User: The target is an ArsR/SmtB family transcription factor from Vibrio.

Target sequence: MNLKIKPELDYVFMALNDETRRAIVHQLAKGECAVKDFDLPNPLSKSAVTKHLKILERAGLLRRNIVGREHICSLNREPIVAINQWLSIFEPSWDDSEEALTAYMDMQLQEN

Starting minibinder sequence: SEESEEEVEKLFRYTDAINAVREAIRLYKERGGSEEDAIEILLNAASDPEAREHLKILIEFAQ

Co-folded model of the target and the binder:
């Protein structure tokens, strides 16, 4: 385990532990997007959207570029590629890991 | 792009798995169990040794 990488990964995972931030990242994966044009699952104030964008920017997932008066957001693929590459070492067993976790969660729900 | 969407979806799957591990441990502790026992139960549910090693990594991020 590389301990130097773990704090940076924690920022990414914490940033993506939110429905709104995932929607933003998913839209940016399709192409860059002006701040005003995000199609979000819940209506949010401009300040709430700005807070989400700052969290993503701090995590290194989002870049902001000013073109005229527009703030254009784009996806930073570097940390995404690095994380996926790091974790892909175990990818052949990924489906089995998810199956085990799902079975455990199902057992917990049935016992109630 | 298609490549970027696939990369993002894969990262979301990892994020979901980490959160699911956290929730599984939380639920077990609510029933009076220990975190160590919850982790052992999760690891024992994975029959494949490579899946078990992968799950250990997910658990480390979940803690």
């Amino acid at each position: 385990m590389n301990l130097k990488i773990k704090p940076e990964l924690d920022y990414v995972f914490m940033a993506l532990n939110d429905e709104t931030r995932r929607a933003i990242v998913h839209q940016l994966a399709k192409g860059e997007c002006a701040v005003k044009d995000f199609d979000l699952p819940n209506p949010l104030s401009k300040s709430a959207v700005t807070k989400h964008l700052k969290i993503l920017e701090r995590a290194g997932l989002l870049r902001r570029n000013i073109v005229g008066r527009e703030h254009i957001c784009s996806l930073n693929r570097e940390p995404i590629v690095a994380i996926n590459q790091w974790l892909s070492i175990f990818e052949p067993s990924w489906d089995d890991s998810e199956e085990a976790l799902t079975a455990y969660m199902d057992m917990q729900l049935q016992e109630n | 792009s298609e490549e970027s969407e696939e990369e993002v979806e894969k990262l979301f799957r990892y994020t979901d798995a980490i959160n699911a591990v956290r929730e599984a441990i939380r639920l077990y502790k609510e029933r009076g169990g220990s975190e160590e026992d919850a982790i052992e139960i999760l690891l024992n549910a994975a029959s494949d040794p490579e899946a078990r090693e992968h799950l250990k990594i997910l658990i480390e991020f979940a803690q």

Reply: All structures and binding outcomes here are computational estimates, and none has been measured.

User: What happens with F to R at position 12 and R to N at position 31, both in the binder's first helix?

Reply: Predicted binding is greatly reduced, and the variant has no reliable placement on the target. In the parent sequence, F12 rests against target L16, R22, V25 and H26, while R31 meets target Q108. Putting a positive charge beside target R22 and a greasy patch is a plausible cause, though N31 may contribute.

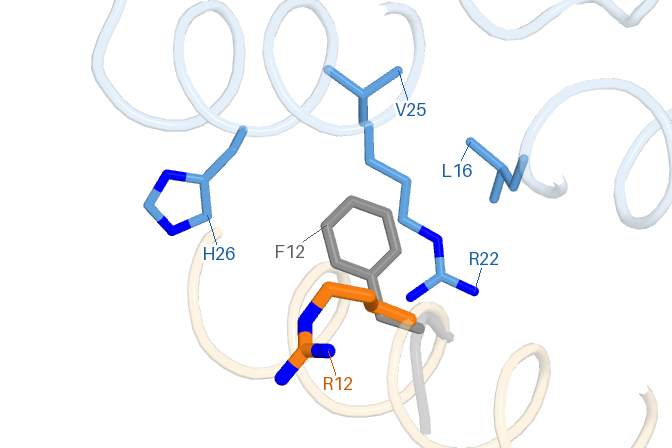
F to R at position 12, overlaid on the parent pose near target L16, R22, V25 and H26, with the old side chain gray, the new one orange and the target blue. Throughout, dashed lines are the polar contacts of just the one model drawn; some don't hold up in repeat predictions, and the text doesn't count them.

User: What about F to W at position 12, with A to Y at position 38 in the second helix?

Reply: This variant is predicted to bind much worse, again without a trustworthy pose. Tryptophan is still aromatic but may be too large for the space F12 fills. Binder A38 has no consistent target partner, and a bulky tyrosine there could disturb the binder's own fold. The parent sequence stays.

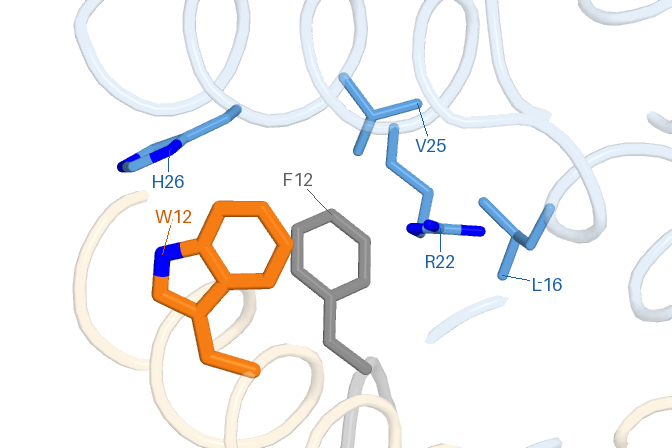
F to W at position 12, with target L16, R22, V25 and H26.

User: And E to P at position 7, plus F to M at position 61 in the third helix?

Reply: Predicted binding is far weaker, and the docking is uncertain. Binder E7 originally makes a salt bridge to target R77 and a backbone hydrogen bond with N84, and proline probably distorts that helix. Methionine also removes the ring that binder F61 sets against target K6, L9 and F13. Neither substitution is kept.

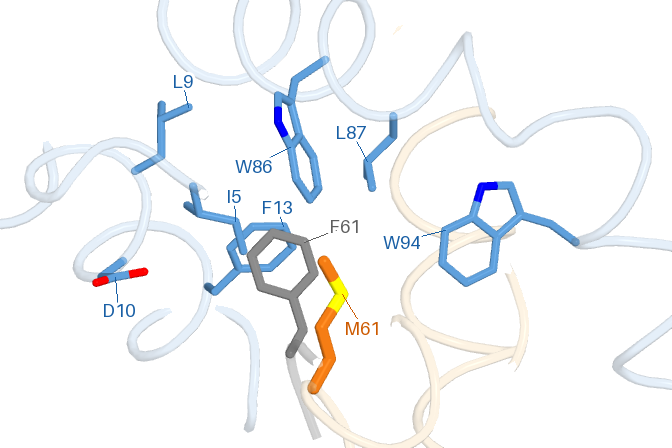
F to M at position 61, with target residues including L9, D10, F13 and W86.

User: How does V to I at position 8 fare with A to N at position 51?

Reply: Predicted binding is essentially unchanged. Binder I8 keeps target V25 and A29 and adds H26, but binder F12 loses H26. In the third helix, N51 trades alanine's contact with target D96 for a hydrogen bond to S93. The exchanges may cancel out, and the parent sequence is retained.

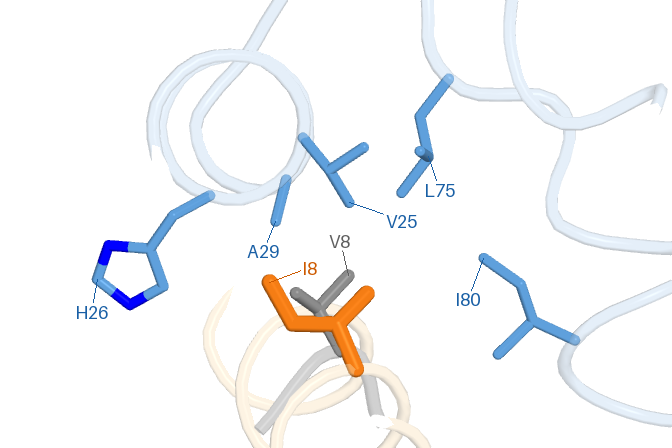
V to I at position 8, with target residues including V25, H26 and A29.

User: What do L to Y at position 11 and L to K at position 42 do?

Reply: They are predicted to impair binding severely, leaving no dependable model of the complex. Binder L11 sits among target V12, F13, L16, I80 and I83, a hydrophobic pocket that probably cannot house tyrosine's ring and hydroxyl. Binder L42 only grazes target L101 and Y104, but lysine could unsettle the second helix. Both are dropped.

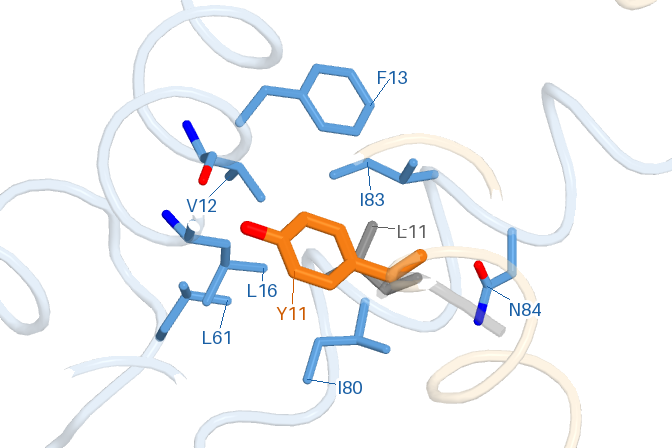
L to Y at position 11, overlaid on the parent pose near target V12, F13, L16, I80 and I83.

User: What about L to S at position 11, together with H to I at position 54?

Reply: Predicted binding is sharply reduced, and no convincing pose emerges. Serine would leave the leucine's pocket largely empty. In the third helix, isoleucine lacks the flat ring that H54 lays against target F90 and W94, and it cannot make histidine's hydrogen bond to S97. Either loss could matter, and the parent sequence stands.

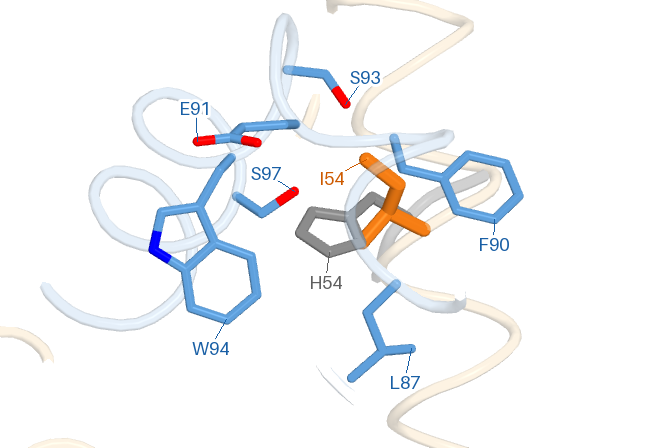
H to I at position 54, overlaid on the parent pose near target F90, W94 and S97.

User: What comes of S to D at position 4 and T to V at position 15?

Reply: Predicted binding is improved. Binder D4 turns serine's hydrogen bond with target R77 into a salt bridge, taking over from binder E7, and also reaches target L75. Binder V15 lies against target F13 and L16, where threonine met L16 and R22. Swapping a hydroxyl for a methyl likely suits that nonpolar surface, though either substitution could account for the gain. This becomes the parent sequence.

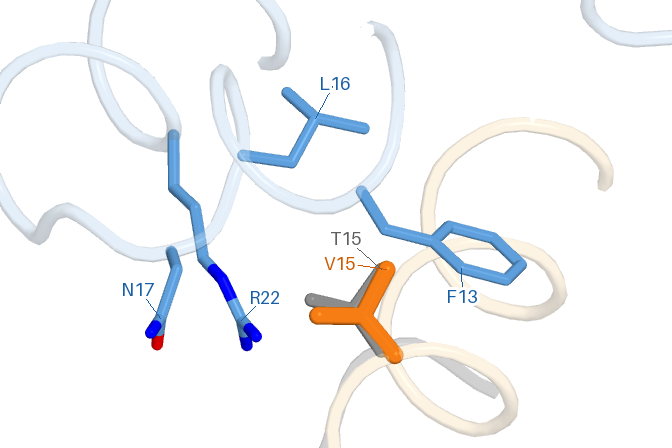
T to V at position 15, with target F13, L16, N17 and R22.

User: How about Y to F at position 14 and H to F at position 54?

Reply: The variant is predicted to bind better. Without the hydroxyl, binder F14 leaves target N84, keeps L87 and W94, and gains F13 and W86. Binder F54 gives up a hydrogen bond to the backbone of target F90 but nestles against F90, W94 and S97. Nonpolar rings seem to suit this aromatic cluster, and binder R13 also gains a salt bridge to target D95. Both substitutions carry forward.

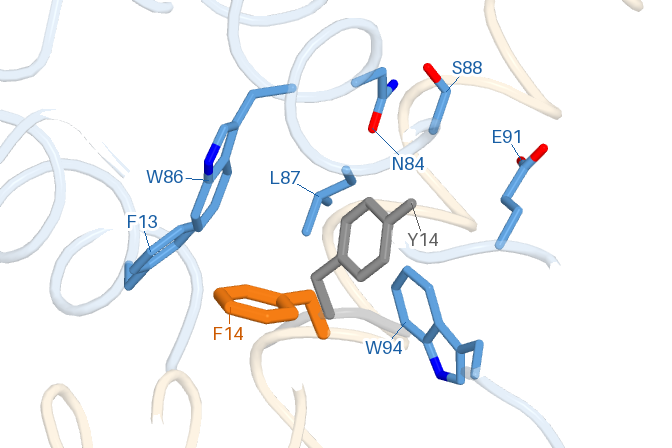
Y to F at position 14, with target residues including F13, W86, L87 and W94.

User: What is the effect of K to S at position 10, with D to N at position 48 in a binder loop?

Reply: Predicted binding is weaker. Binder K10 lies along target N84 and W94 and pairs with E91, whereas the short serine only brushes N84. Binder N48 replaces a like-charge encounter with target D96 by a hydrogen bond. That looks helpful, so losing the lysine is the likelier cause. The parent sequence stays.

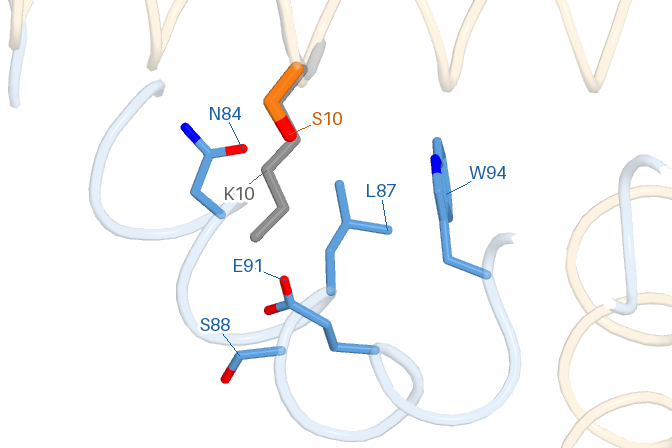
K to S at position 10, with target residues including N84, E91 and W94.

User: And F to Y at position 12, E to D at position 50 and F to W at position 61?

Reply: Together they are predicted to impair binding. Binder Y12 keeps the phenylalanine's neighbors and adds a hydrogen bond to the backbone of target R22, while position 50 remains at the edge of target S93. The clearest loss is at binder W61, which holds target K6, L9 and D10 but gives up M1, F13 and W86, perhaps because its larger ring fits poorly. None is kept.

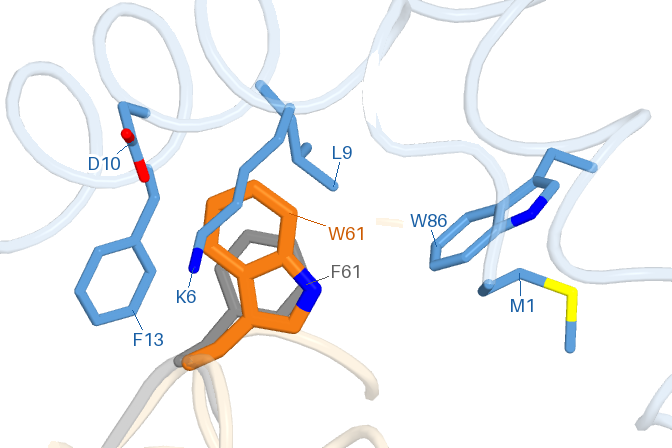
F to W at position 61, with target M1, K6, L9, D10, F13 and W86.

User: What about E to I at position 23 and E to F at position 60?

Reply: Predicted binding is reduced, so the parent sequence stays. Binder I23 mostly loses glutamate's contact with target M105, while F60 adds target M1 and L3 to the existing K6 contact. The contacts give no clear explanation, although both substitutions remove negative charge from the binder.

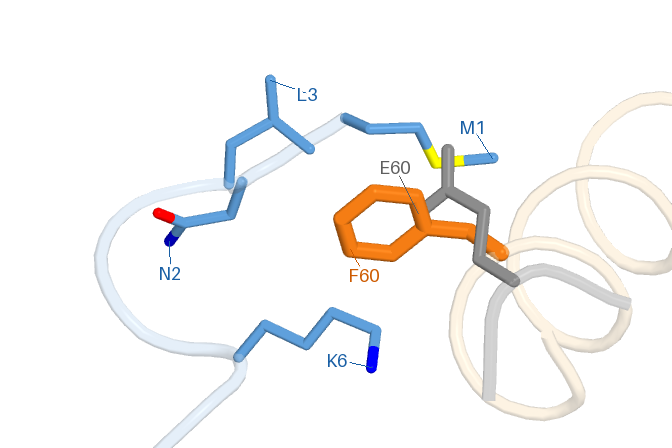
E to F at position 60, with target M1, N2, L3 and K6.

User: How do E to I at position 7, R to S at position 13 and F to L at position 61 fare?

Reply: This combination is predicted to bind worse and is set aside. Binder I7 touches target I80 and N84 but loses the hydrogen bonds to N84. Binder S13 forfeits arginine's salt bridges with target D95 and E98 and hardly reaches W94. Binder L61 meets only target I5 and F13, a much smaller surface than phenylalanine covers. Any of these could be responsible.

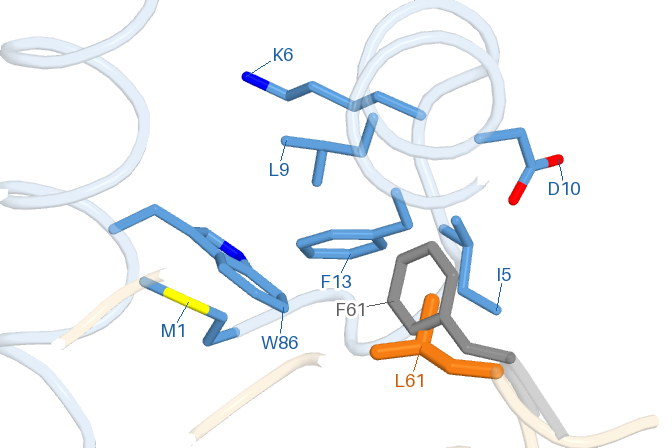
F to L at position 61, with target residues including I5, L9, F13 and W86.

User: What happens with E to Q at position 7 and D to G at position 16?

Reply: Predicted binding is weaker here. Binder Q7 preserves the hydrogen bonds to target N84 and adds contact with V81. Binder G16, however, loses aspartate's salt bridge to target R22, and glycine tends to loosen a helix, making it the more likely culprit. The parent sequence is retained.

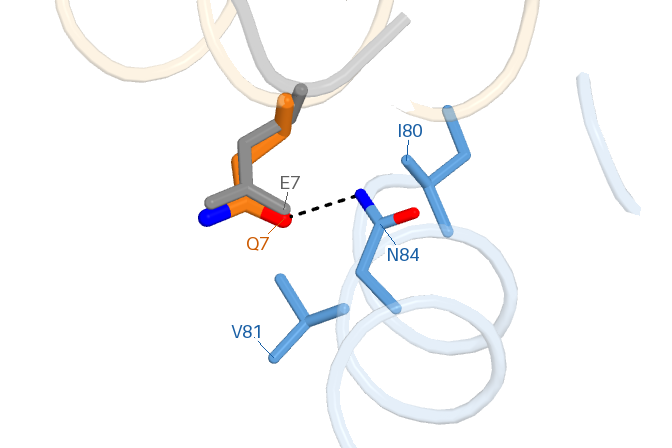
E to Q at position 7, with target I80, V81 and N84.

User: And F to Y at position 14, with I to A at position 18?

Reply: The pair is predicted to impair binding and is dropped. Binder Y14 gains a hydrogen bond to target E91 but leaves F13, W86 and W94, and binder K10 loses its salt bridge to E91. The hydroxyl may draw the ring out of the aromatic cluster. Binder A18 still touches target F13, though its smaller size could also contribute.

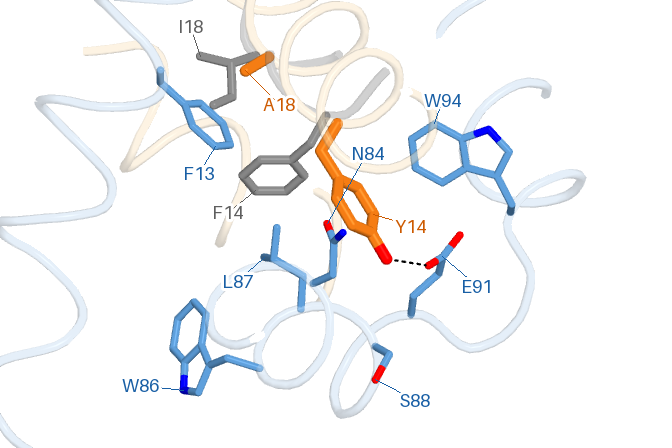
F to Y at position 14 and I to A at position 18, with target residues including F13, W86, E91 and W94.

User: What do A to G at position 45 and F to D at position 61 do?

Reply: Predicted binding is greatly reduced. Binder D61 makes no lasting target contact, probably because a carboxylate suits neither the hydrophobic target L9, F13 and W86 nor the acidic D10. Binder F14 also loses target F13 and W86, and G45 no longer reaches target A100. The parent sequence stays.

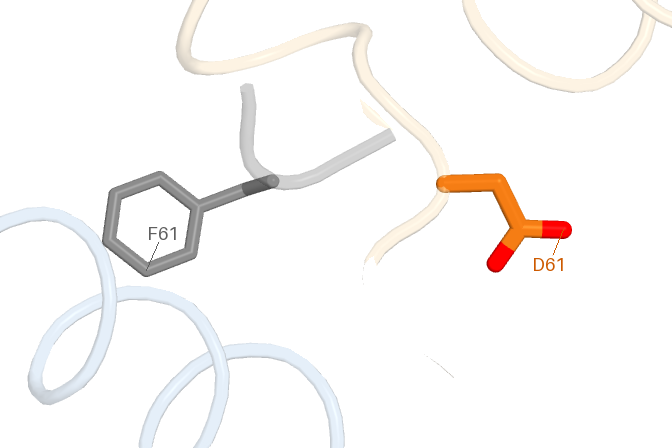
F to D at position 61, with the parent binder overlaid on the new pose and no target residue near enough to draw.

User: What about E to F at position 7, E to L at position 50 and I to V at position 57?

Reply: Predicted binding is stronger. Binder F7 covers target I80, V81 and N84 while keeping the backbone hydrogen bond to N84. Binder L50 engages target F90, P92 and S93, where glutamate only skimmed S93, and V57 preserves contact with target W86 and F90. Broader nonpolar coverage is a plausible explanation, and all three enter the parent sequence.

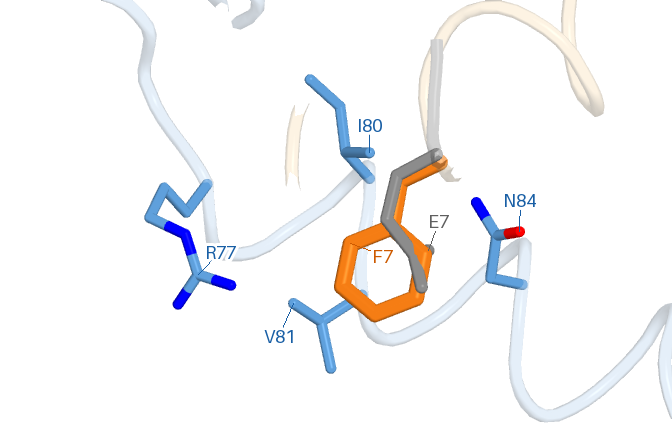
E to F at position 7, with target R77, I80, V81 and N84.

User: How does F to M at position 7 fare with I to G at position 41?

Reply: These are predicted to improve binding. Binder M7 has the same target partners as phenylalanine, and G41 largely loses isoleucine's contact with target Y104, so the direct contacts do not explain the gain. Removing bulk may let the target's last helix settle differently, since binder A24 gains target M105, Y28 gains target Q108, and the A38 backbone hydrogen-bonds to target Y104. Both are carried forward.

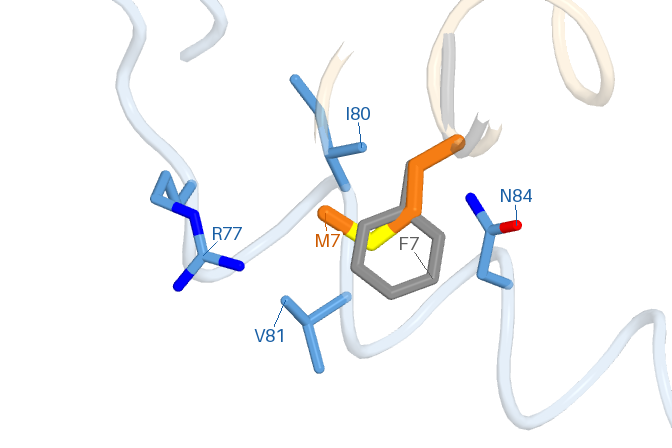
F to M at position 7, with target R77, I80, V81 and N84.

User: On this parent sequence, what happens with F to R at position 12 and R to N at position 31?

Reply: The variant is predicted to bind far worse and is not kept. Binder R12 retains only the like-charged target R22, losing L16, V25 and H26, and binder V8 and E9 lose contacts with H26 too. Binder N31 scarcely reaches target Q108. The wider disruption around position 12 suggests that losing the ring matters most.

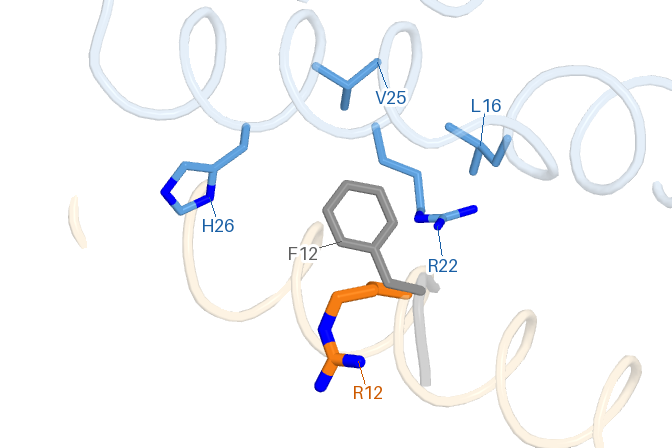
F to R at position 12, with target L16, R22, V25 and H26.

User: And R to W at position 13, with V to L at position 15?

Reply: Predicted binding is much weaker, and the parent sequence stands. Binder W13 still meets target W94 but cannot form the salt bridges with D95 and E98. Binder L15 keeps target F13 and L16 but loses N17, and its extra bulk may shift the helix, as binder D4, V8 and E9 each lose a contact.

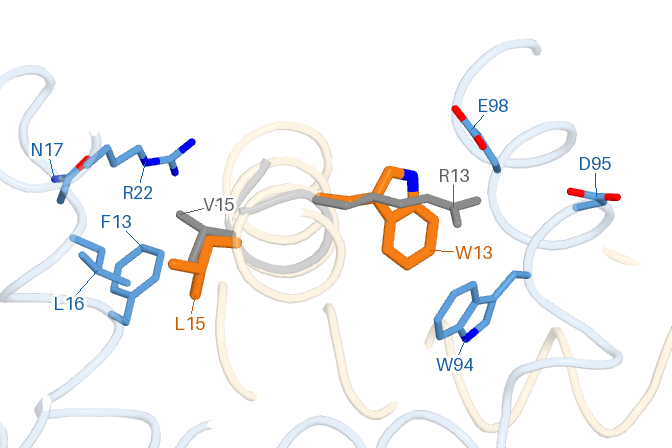
V to L at position 15 and R to W at position 13, with target residues including F13, L16, W94, D95 and E98.

User: Which design is best overall?

Reply: It is the variant carrying D4, M7, F14, V15, G41, L50, F54 and V57. It is predicted to bind far better than the starting design, with a confidently modelled interface.

Final sequence: SEEDEEMVEKLFRFVDAINAVREAIRLYKERGGSEEDAIEGLLNAASDPLAREFLKVLIEFAQ

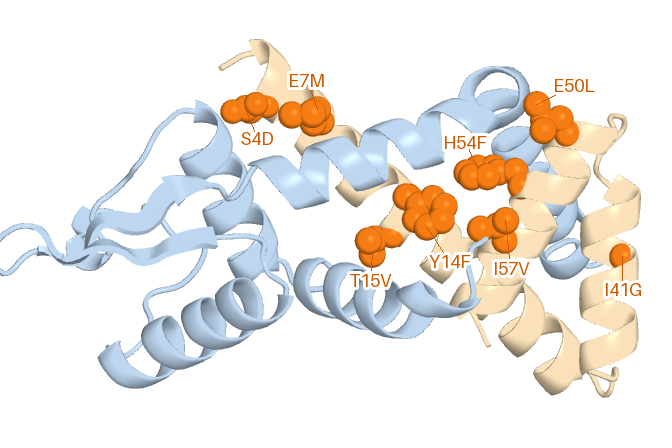
The final complex, with the target pale blue, the binder pale orange and side chains that differ from the start as orange spheres.

User: What does this target want from a binder?

Reply: Substitutions always come in groups here, so individual preferences are inferences. The predictions favor a closely fitted hydrophobic face on the binder's first helix: leucine at 11, phenylalanine at 12 and valine at 15 around target L16, with methionine or phenylalanine at 7 over target I80 and V81. They also favor phenylalanine at binder positions 14, 54 and 61 against the aromatic cluster of target F13, W86, F90 and W94, with leucine at 50 alongside and a small residue tolerated at 41.

Around this core, they favor complementary charges: binder D4 with target R77, binder K10 with target E91, binder R13 with target D95 and E98, and binder D16 with target R22. They disfavor breaking those pairs, putting charge at binder position 12 or 61, resizing the side chains at 11, 12, 15 or 61, and placing proline or glycine in the first helix.